User: The target is 7,8-dihydroneopterin aldolase from Bacteroidota.

Target sequence: MVKIELKGLEFFAYHGVYSEEQKSGNDFLIDLCVEGDFEKAVQNDDLAGTIDYEALYELIAIEMQTPSKLLEHVVGRILDQVVARYAEIKAITVAIEKLNPPIKGKCKATRVTISKEI

Starting minibinder: GIKISFKDFIYFEFKLDDNGILQATARFRDEEGNIDLSEVIDEVKELFIEFIEEQGFEVLKAIPLFASRRKDEDGDKEIDVSIKFSVREID

Modelled complex:
């Protein structure tokens, strides 16, 4: 099993429960980790045996353009789209951070993570 | 403040549907990788409003969708911006 990760993808978007967030936006970071059978890439330097990082980014970017109230919903949509596209995935983790969140106290980010074994 | 003109775009596109919804996307170079995403989406929004109105449409609503940092095949830093407009043809 091989892990493929995109770490710290940066977005500005309009997800959030509060109307101010939905109007003014927030900075977000996305992490994606997929695990799967990429034996051909490991054994034979075969591009057909791995997943295109740019394609993963584009899937995430599409989902980030549709605002959701809950970050759980955002990561759930990303997970569903990635799994639907790539049958070789056996495990996936998606995390989203909202930077400088509107909560009491000094907080660098709130983070929601979803994981699924297939 | 950042100022953006159409000459700064690598790519931009407008797609208008039958319901008066105009999907606008733009991509531009961020050589230093430090352009503020919230600031740039506001500048692109204002620039696109002016352009759309020059084309004979009234902008009824402007809904920023996102901005993101990316790299091209050579590793050069870029920014994508997406904005949705509700428009009405003036005549």
């Amino acid at each position: 099993m091989v892990k493929i990760e995109l770490k710290g993808l940066e977005f500005f978007a309009y997800h959030g429960v509060y109307s101010e967030e939905q109007k003014s936006g927030n900075d977000f970071l996305i992490d994606l980790c997929v695990e799967g059978d990429f034996e051909k890439a490991v054994q034979n330097d075969d591009l057909a045996g791995t997943i295109d990082y740019e394609a993963l980014y584009e899937l995430i970017a599409i989902e980030m353009q549709t605002p959701s109230k809950l970050l759980e919903h955002v990561v759930g949509r990303i997970l569903d789209q990635v799994v639907a596209r790539y049958a070789e995935i056996k495990a996936i983790t998606v995390a989203i951070e909202k930077l400088n969140p509107p909560i009491k106290g000094k907080c660098k980010a709130t983070r929601v993570t979803i994981s699924k074994e297939i | 403040g950042i100022k953006i003109s159409f000459k700064d775009f690598i790519y931009f596109e407008f797609k208008l549907d039958d319901n008066g919804i105009l999907q606008a996307t733009a991509r531009f170079r961020d050589e230093e990788g430090n352009i503020d995403l919230s600031e740039v989406i506001d500048e692109v929004k204002e620039l696109f409003i002016e352009f759309i109105e020059e084309q004979g449409f009234e902008v009824l609503k402007a809904i920023p969708l996102f901005a993101s940092r990316r790299k091209d095949e050579d590793g050069d830093k870029e920014i994508d911006v997406s904005i949705k407009f509700s428009v009405r043809e003036i005549d």

Expert: Every structure and effect on binding described here comes from computation, not experiment.

User: The first step is L37N with F66L. Binder Leu37 packs on target Phe11 and Phe12, and binder Phe66 on target Phe11, Ala61 and Gln65. How does the variant fare against the starting design?

Expert: It is predicted to fare worse, and no reliable pose emerges. A polar asparagine and a smaller leucine probably cover the target's aromatic rings less well.

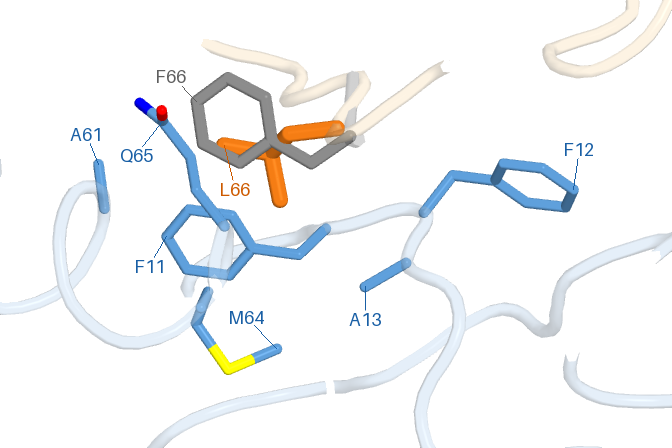
F66L near target Phe11, Ala61 and Gln65, with the old side chain gray, the new one orange and target residues blue. Only one of the repeated predictions is pictured each time, with dashes for its possible hydrogen bonds; only those that persist from model to model count as bonds in the text.

User: Any benefit from S38K, L65Q and R69E? Binder Ser38 rests on target Phe12, binder Leu65 grazes the target around Tyr14, and binder Arg69 makes a salt bridge and backbone hydrogen bond with target Glu10.

Expert: None. They are a large predicted liability, leaving the pose uncertain. Glutamate facing target Glu10 could turn attraction into repulsion, though this step cannot single it out.

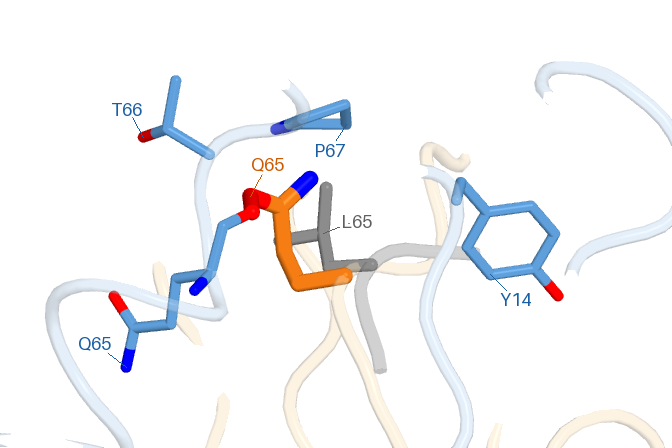
L65Q near target Tyr14, Gln65 and Pro67.

User: Does binding survive S38M and F66T, replacing the binder residues on target Phe12 and Phe11?

Expert: No, predicted binding weakens sharply, with no dependable pose. Threonine may be too small to replace the ring.

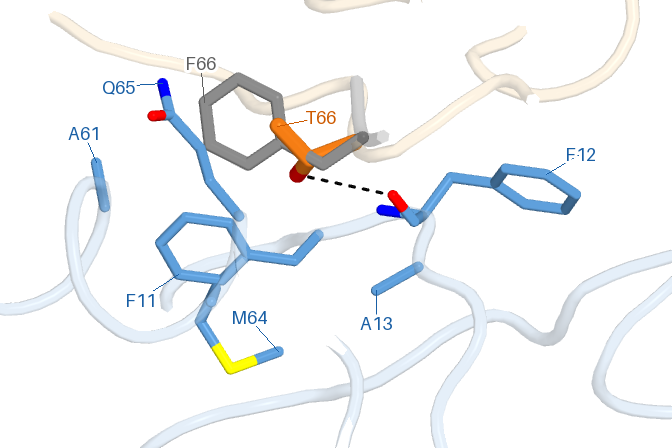
F66T near target Phe11, Ala61 and Gln65.

User: Binder Ala67 and Arg69 pair their backbones with target Phe12 and Glu10. How does A67I with R69Q compare?

Expert: Far worse in the prediction, which settles on no clear pose. Glutamine cannot form the salt bridge, and isoleucine might crowd the paired strands.

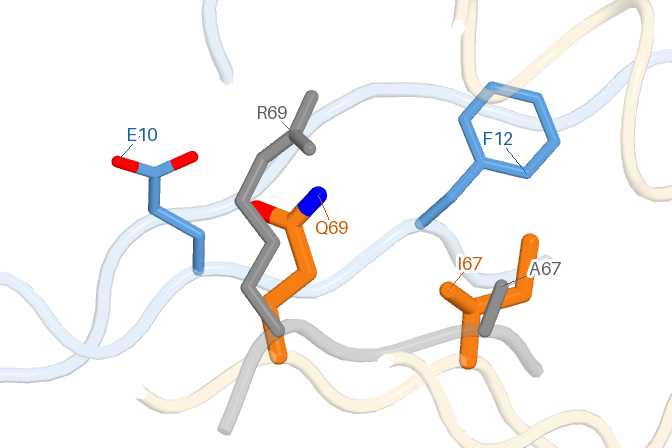
R69Q and A67I, laid onto the earlier pose, near target Glu10 and Phe12.

User: Any benefit from R27N and F66H? Binder Arg27 only brushes target Glu58, while binder Phe66 lies against target Phe11.

Expert: None, a large loss is predicted, and the placement is unreliable. Histidine keeps a ring but is probably too polar here.

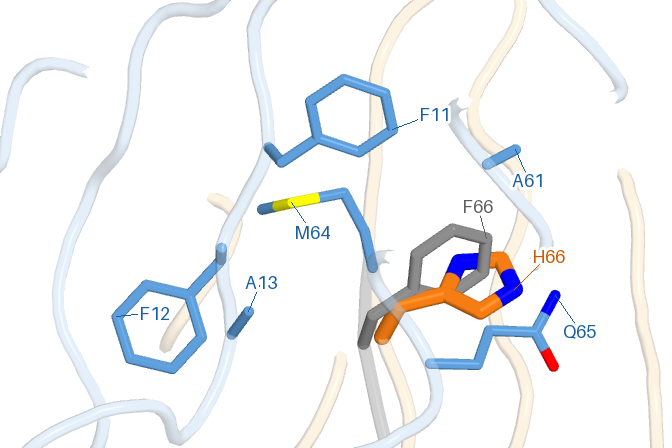
F66H, laid onto the earlier pose, near target Phe11, Ala61 and Gln65.

User: Does binding survive A67S and K84Q? Binder Ala67 has its backbone bond to target Phe12, and binder Lys84 has no lasting contact.

Expert: Yes, and it is predicted to improve, making this the best design so far. Binder Ser67 keeps the bond, Gln84 stays clear of the target, and Arg27 gains a salt bridge to target Glu58. That bridge may help, but the contacts don't reveal which mutation is responsible.

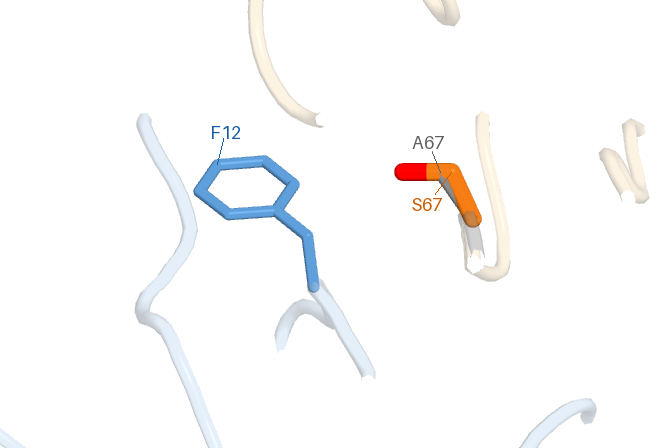
A67S beside target Phe12.

User: Next are P64G and L65A. Binder Pro64 packs on target Tyr14, and binder Leu65 on target Gln65. How does this compare with the best design so far?

Expert: It is predicted to fare better, so both carry forward. Binder Gly64 only skims the target, and Ser82 stops packing on target Gln65. However, binder Ala65 now packs on target Tyr14 and makes a backbone hydrogen bond with target Gln65. Smaller residues may let the strand settle closer.

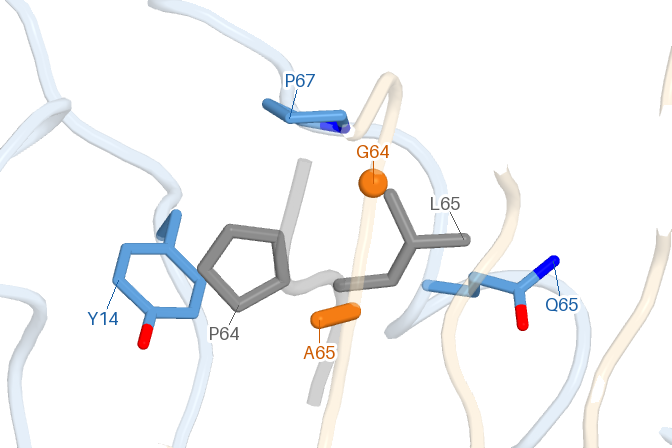
L65A and P64G near target Tyr14, Gln65 and Pro67.

User: Any benefit from F66L and S68I? Binder Phe66 now also touches target Met64, and binder Ser68 packs on target Phe11 and hydrogen-bonds to target Tyr57.

Expert: None. The predicted cost is large, with no trustworthy pose. Leucine offers less surface than the ring, and isoleucine adds bulk without a hydroxyl; either could matter.

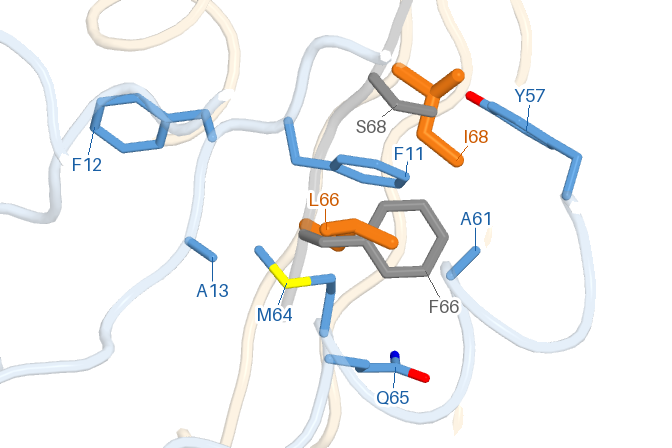
F66L and S68I near target Phe11, Tyr57 and Met64.

User: Does binding survive S68N and R69N, where the binder meets target Phe11, Tyr57 and Glu10?

Expert: No, it weakens greatly in the prediction. Binder Asn68 keeps those Phe11 and Tyr57 contacts and bonds to the target's Glu10 backbone. Binder Asn69 hydrogen-bonds to Glu10 too, but the salt bridge and backbone pairing vanish, as does binder Leu37's packing on target Phe11. The added bonds apparently cannot compensate.

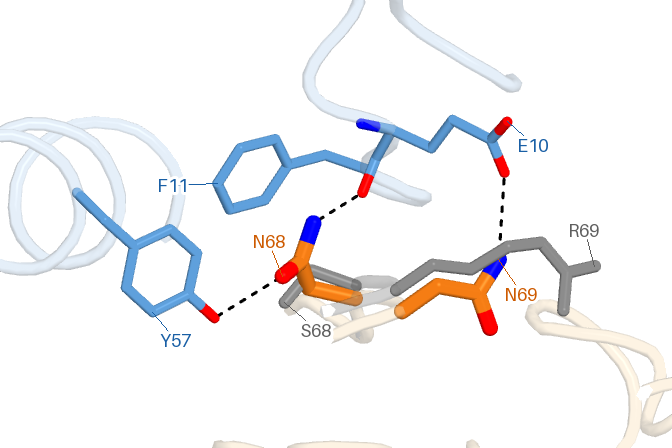
S68N and R69N near target Glu10, Phe11 and Tyr57.

User: How does Q23E with S68G fare? Binder Gln23 hydrogen-bonds to target Gln65, and binder Ser68 to target Tyr57.

Expert: Far worse, by prediction. Binder Glu23 keeps its bond and adds packing, while Gly68 hardly reaches target Phe11 or Tyr57. The lost serine contacts, the added negative charge near an acidic surface, or both could be responsible.

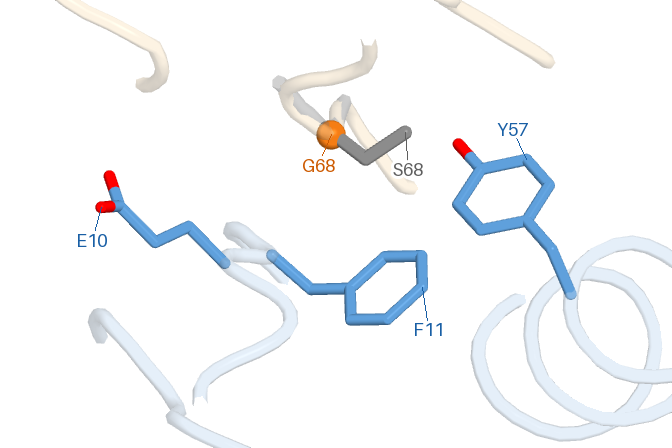
S68G near target Glu10, Phe11 and Tyr57.

User: Any benefit from S38P and A65F? Binder Ser38 touches target Phe12, and binder Ala65 touches target Tyr14 and Gln65.

Expert: None. They are a severe predicted liability, and the pose is unresolved. Proline may distort the binder's helix, and phenylalanine may not fit where alanine sits.

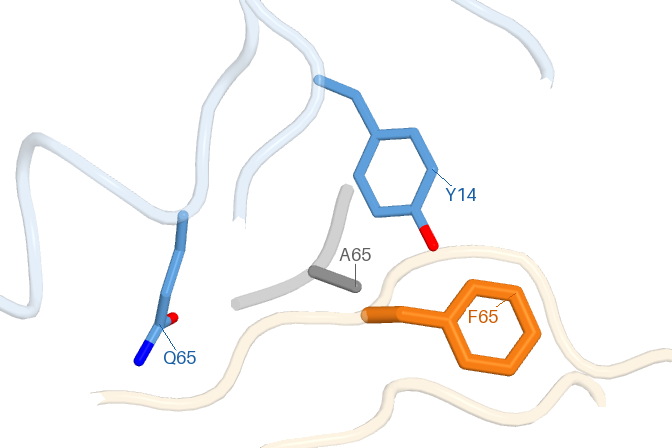
A65F near target Tyr14 and Gln65.

User: Does binding survive R27H and F66V? Binder Arg27 bridges to target Glu58, and binder Phe66 spans target Phe11, Ala61, Met64 and Gln65.

Expert: No, it is predicted to weaken. Binder His27 loses the bridge, and Val66 no longer packs on target Ala61. Binder Leu37 also leaves target Phe11, and Arg69 loses its backbone bond to target Glu10, suggesting a wider loosening.

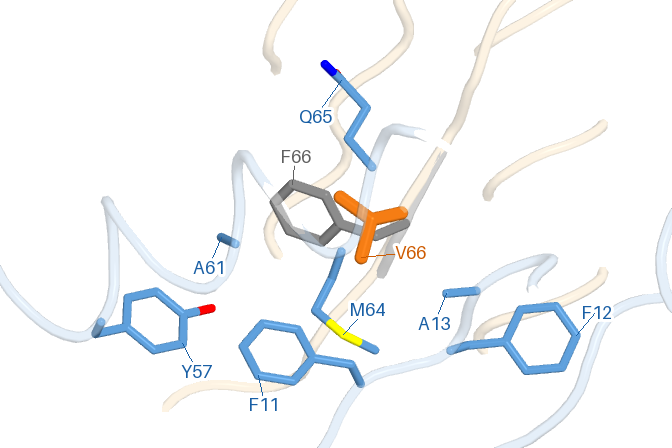
F66V near target Phe11, Ala61, Met64 and Gln65.

User: How does S67I with R69H compare? Those binder positions pair with target Phe12 and Glu10.

Expert: It is predicted to fare far worse, without a credible pose. Mostly neutral histidine is probably a poor substitute for arginine. Isoleucine at binder position 67 has only appeared alongside loss of Arg69, so its own effect is unknown.

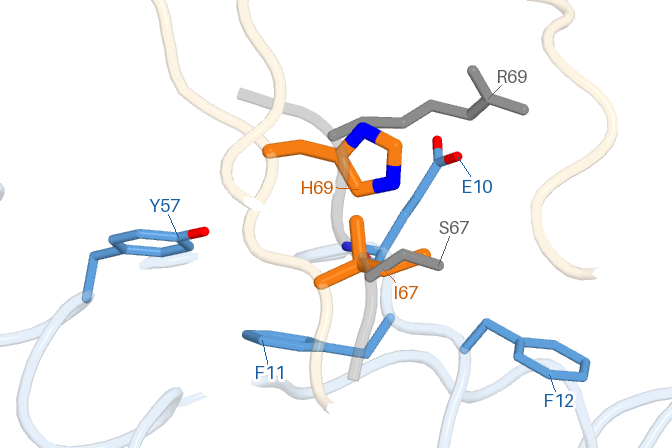
S67I and R69H, laid onto the earlier pose, near target Glu10 and Phe12.

User: Any benefit from S38K, I41L and D80Q? Binder Ser38 and Ile41 pack on target Phe12. Binder Asp80 hydrogen-bonds to target Tyr57 and lies near target Glu58.

Expert: Yes, a predicted benefit, and all three carry forward. Binder Lys38 keeps the Phe12 packing and bonds to the target's Ser24 backbone, while binder Leu41 packs on target Tyr14. Binder Gln80 gives up the hydrogen bond but removes a like charge near target Glu58, which binder Arg70 now bridges. Binder Ser68 also gains a bond to the target's Glu10 backbone. Less repulsion plausibly helps, though no mutation is isolated. The earlier loss with S38K may therefore reflect its companion mutations.

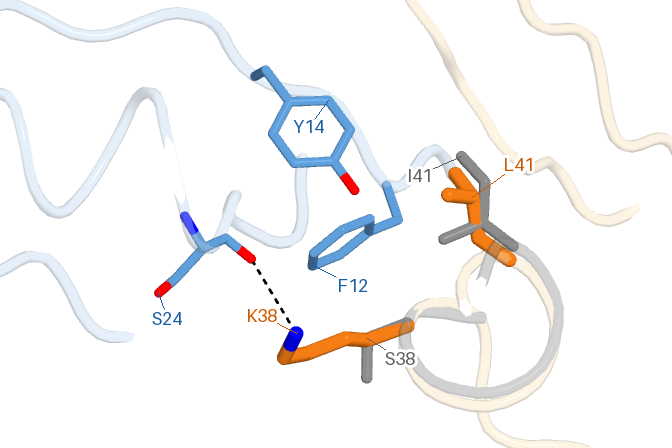
I41L and S38K near target Phe12, Tyr14 and Ser24.

User: Does binding survive A26G and I83V? Binder Ala26 has no stable contact, and binder Ile83 just grazes target Gln65.

Expert: Yes, intact in the prediction, but with no gain neither is kept. Their contacts stay the same, probably because both are peripheral to the interface.

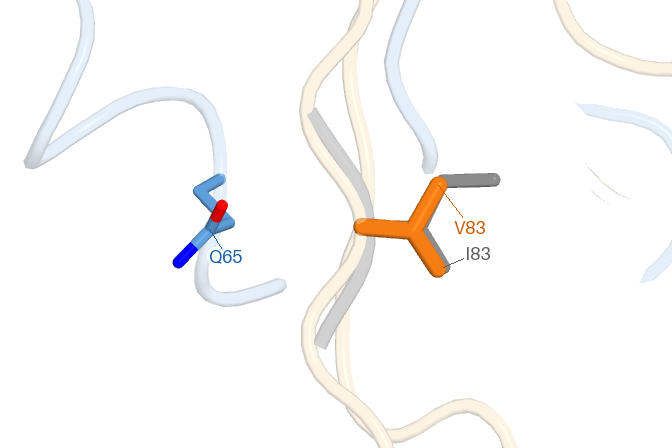
I83V near target Gln65.

User: How does S68G with S82N fare? Binder Ser68 contacts target Glu10, Phe11 and Tyr57, while binder Ser82 scarcely touches target Gln65.

Expert: About equally by prediction, so the best design so far stands. Binder Gly68 sheds the serine's bonds, but Asn82 hydrogen-bonds to target Gln65 and Arg69's backbone bonds to target Tyr57. These may compensate, so the earlier loss with glycine seems to depend on its context.

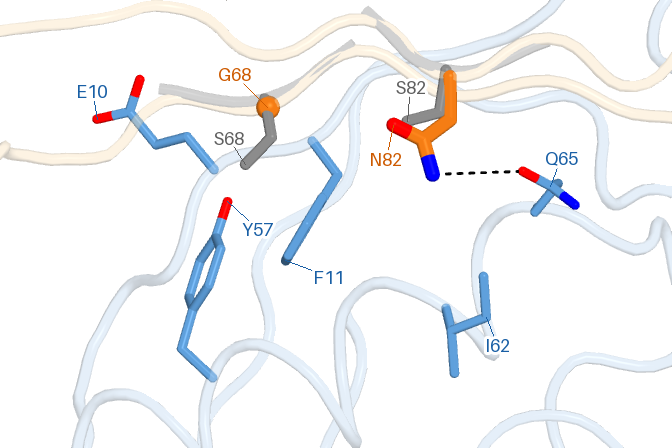
S68G and S82N near target Phe11, Tyr57 and Gln65.

User: Which design is best overall, and what does this target want?

Expert: The best carries S38K, I41L, P64G, L65A, A67S, D80Q and K84Q. It is predicted to bind far better than the start, with a confidently modelled interface.

Final sequence: GIKISFKDFIYFEFKLDDNGILQATARFRDEEGNIDLKEVLDEVKELFIEFIEEQGFEVLKAIGAFSSRRKDEDGDKEIQVSIQFSVREID

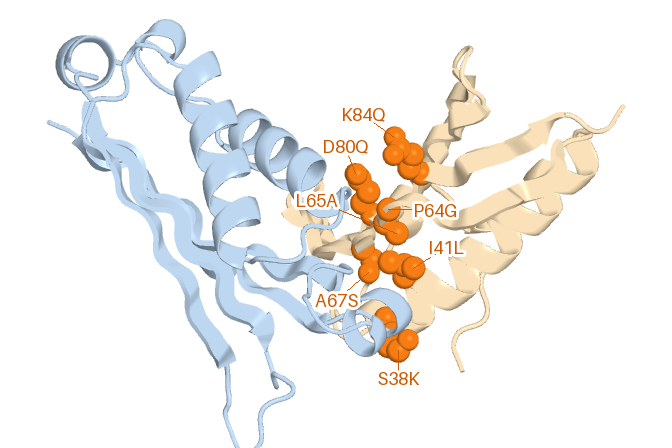
The final complex, with the target pale blue, the binder pale orange and the changed side chains as orange spheres.

The predictions favor a binder strand that pairs with the target's Glu10 and Phe12 backbone through positions 69 and 67. On that strand, they favor Phe66 against target Phe11, Ala61, Met64 and Gln65, and Arg69 opposite target Glu10. Every variant replacing either scores worse, although always with other mutations present. Small residues suit binder positions 64, 65, 67 and 68, with Ser68 bonding to target Tyr57.

From the binder's helix, Leu37, Lys38 and Leu41 supply nonpolar surface for target Phe11, Phe12 and Tyr14. Binder Arg70 complements target Glu54 and Glu58, and binder Gln23 offers a hydrogen bond to target Gln65.

The predictions argue against shrinking the binder's Phe66 or making it polar, removing the charge of Arg69, adding bulk at the strand's small positions, putting proline in the helix, or placing acidic side chains near the target's glutamates.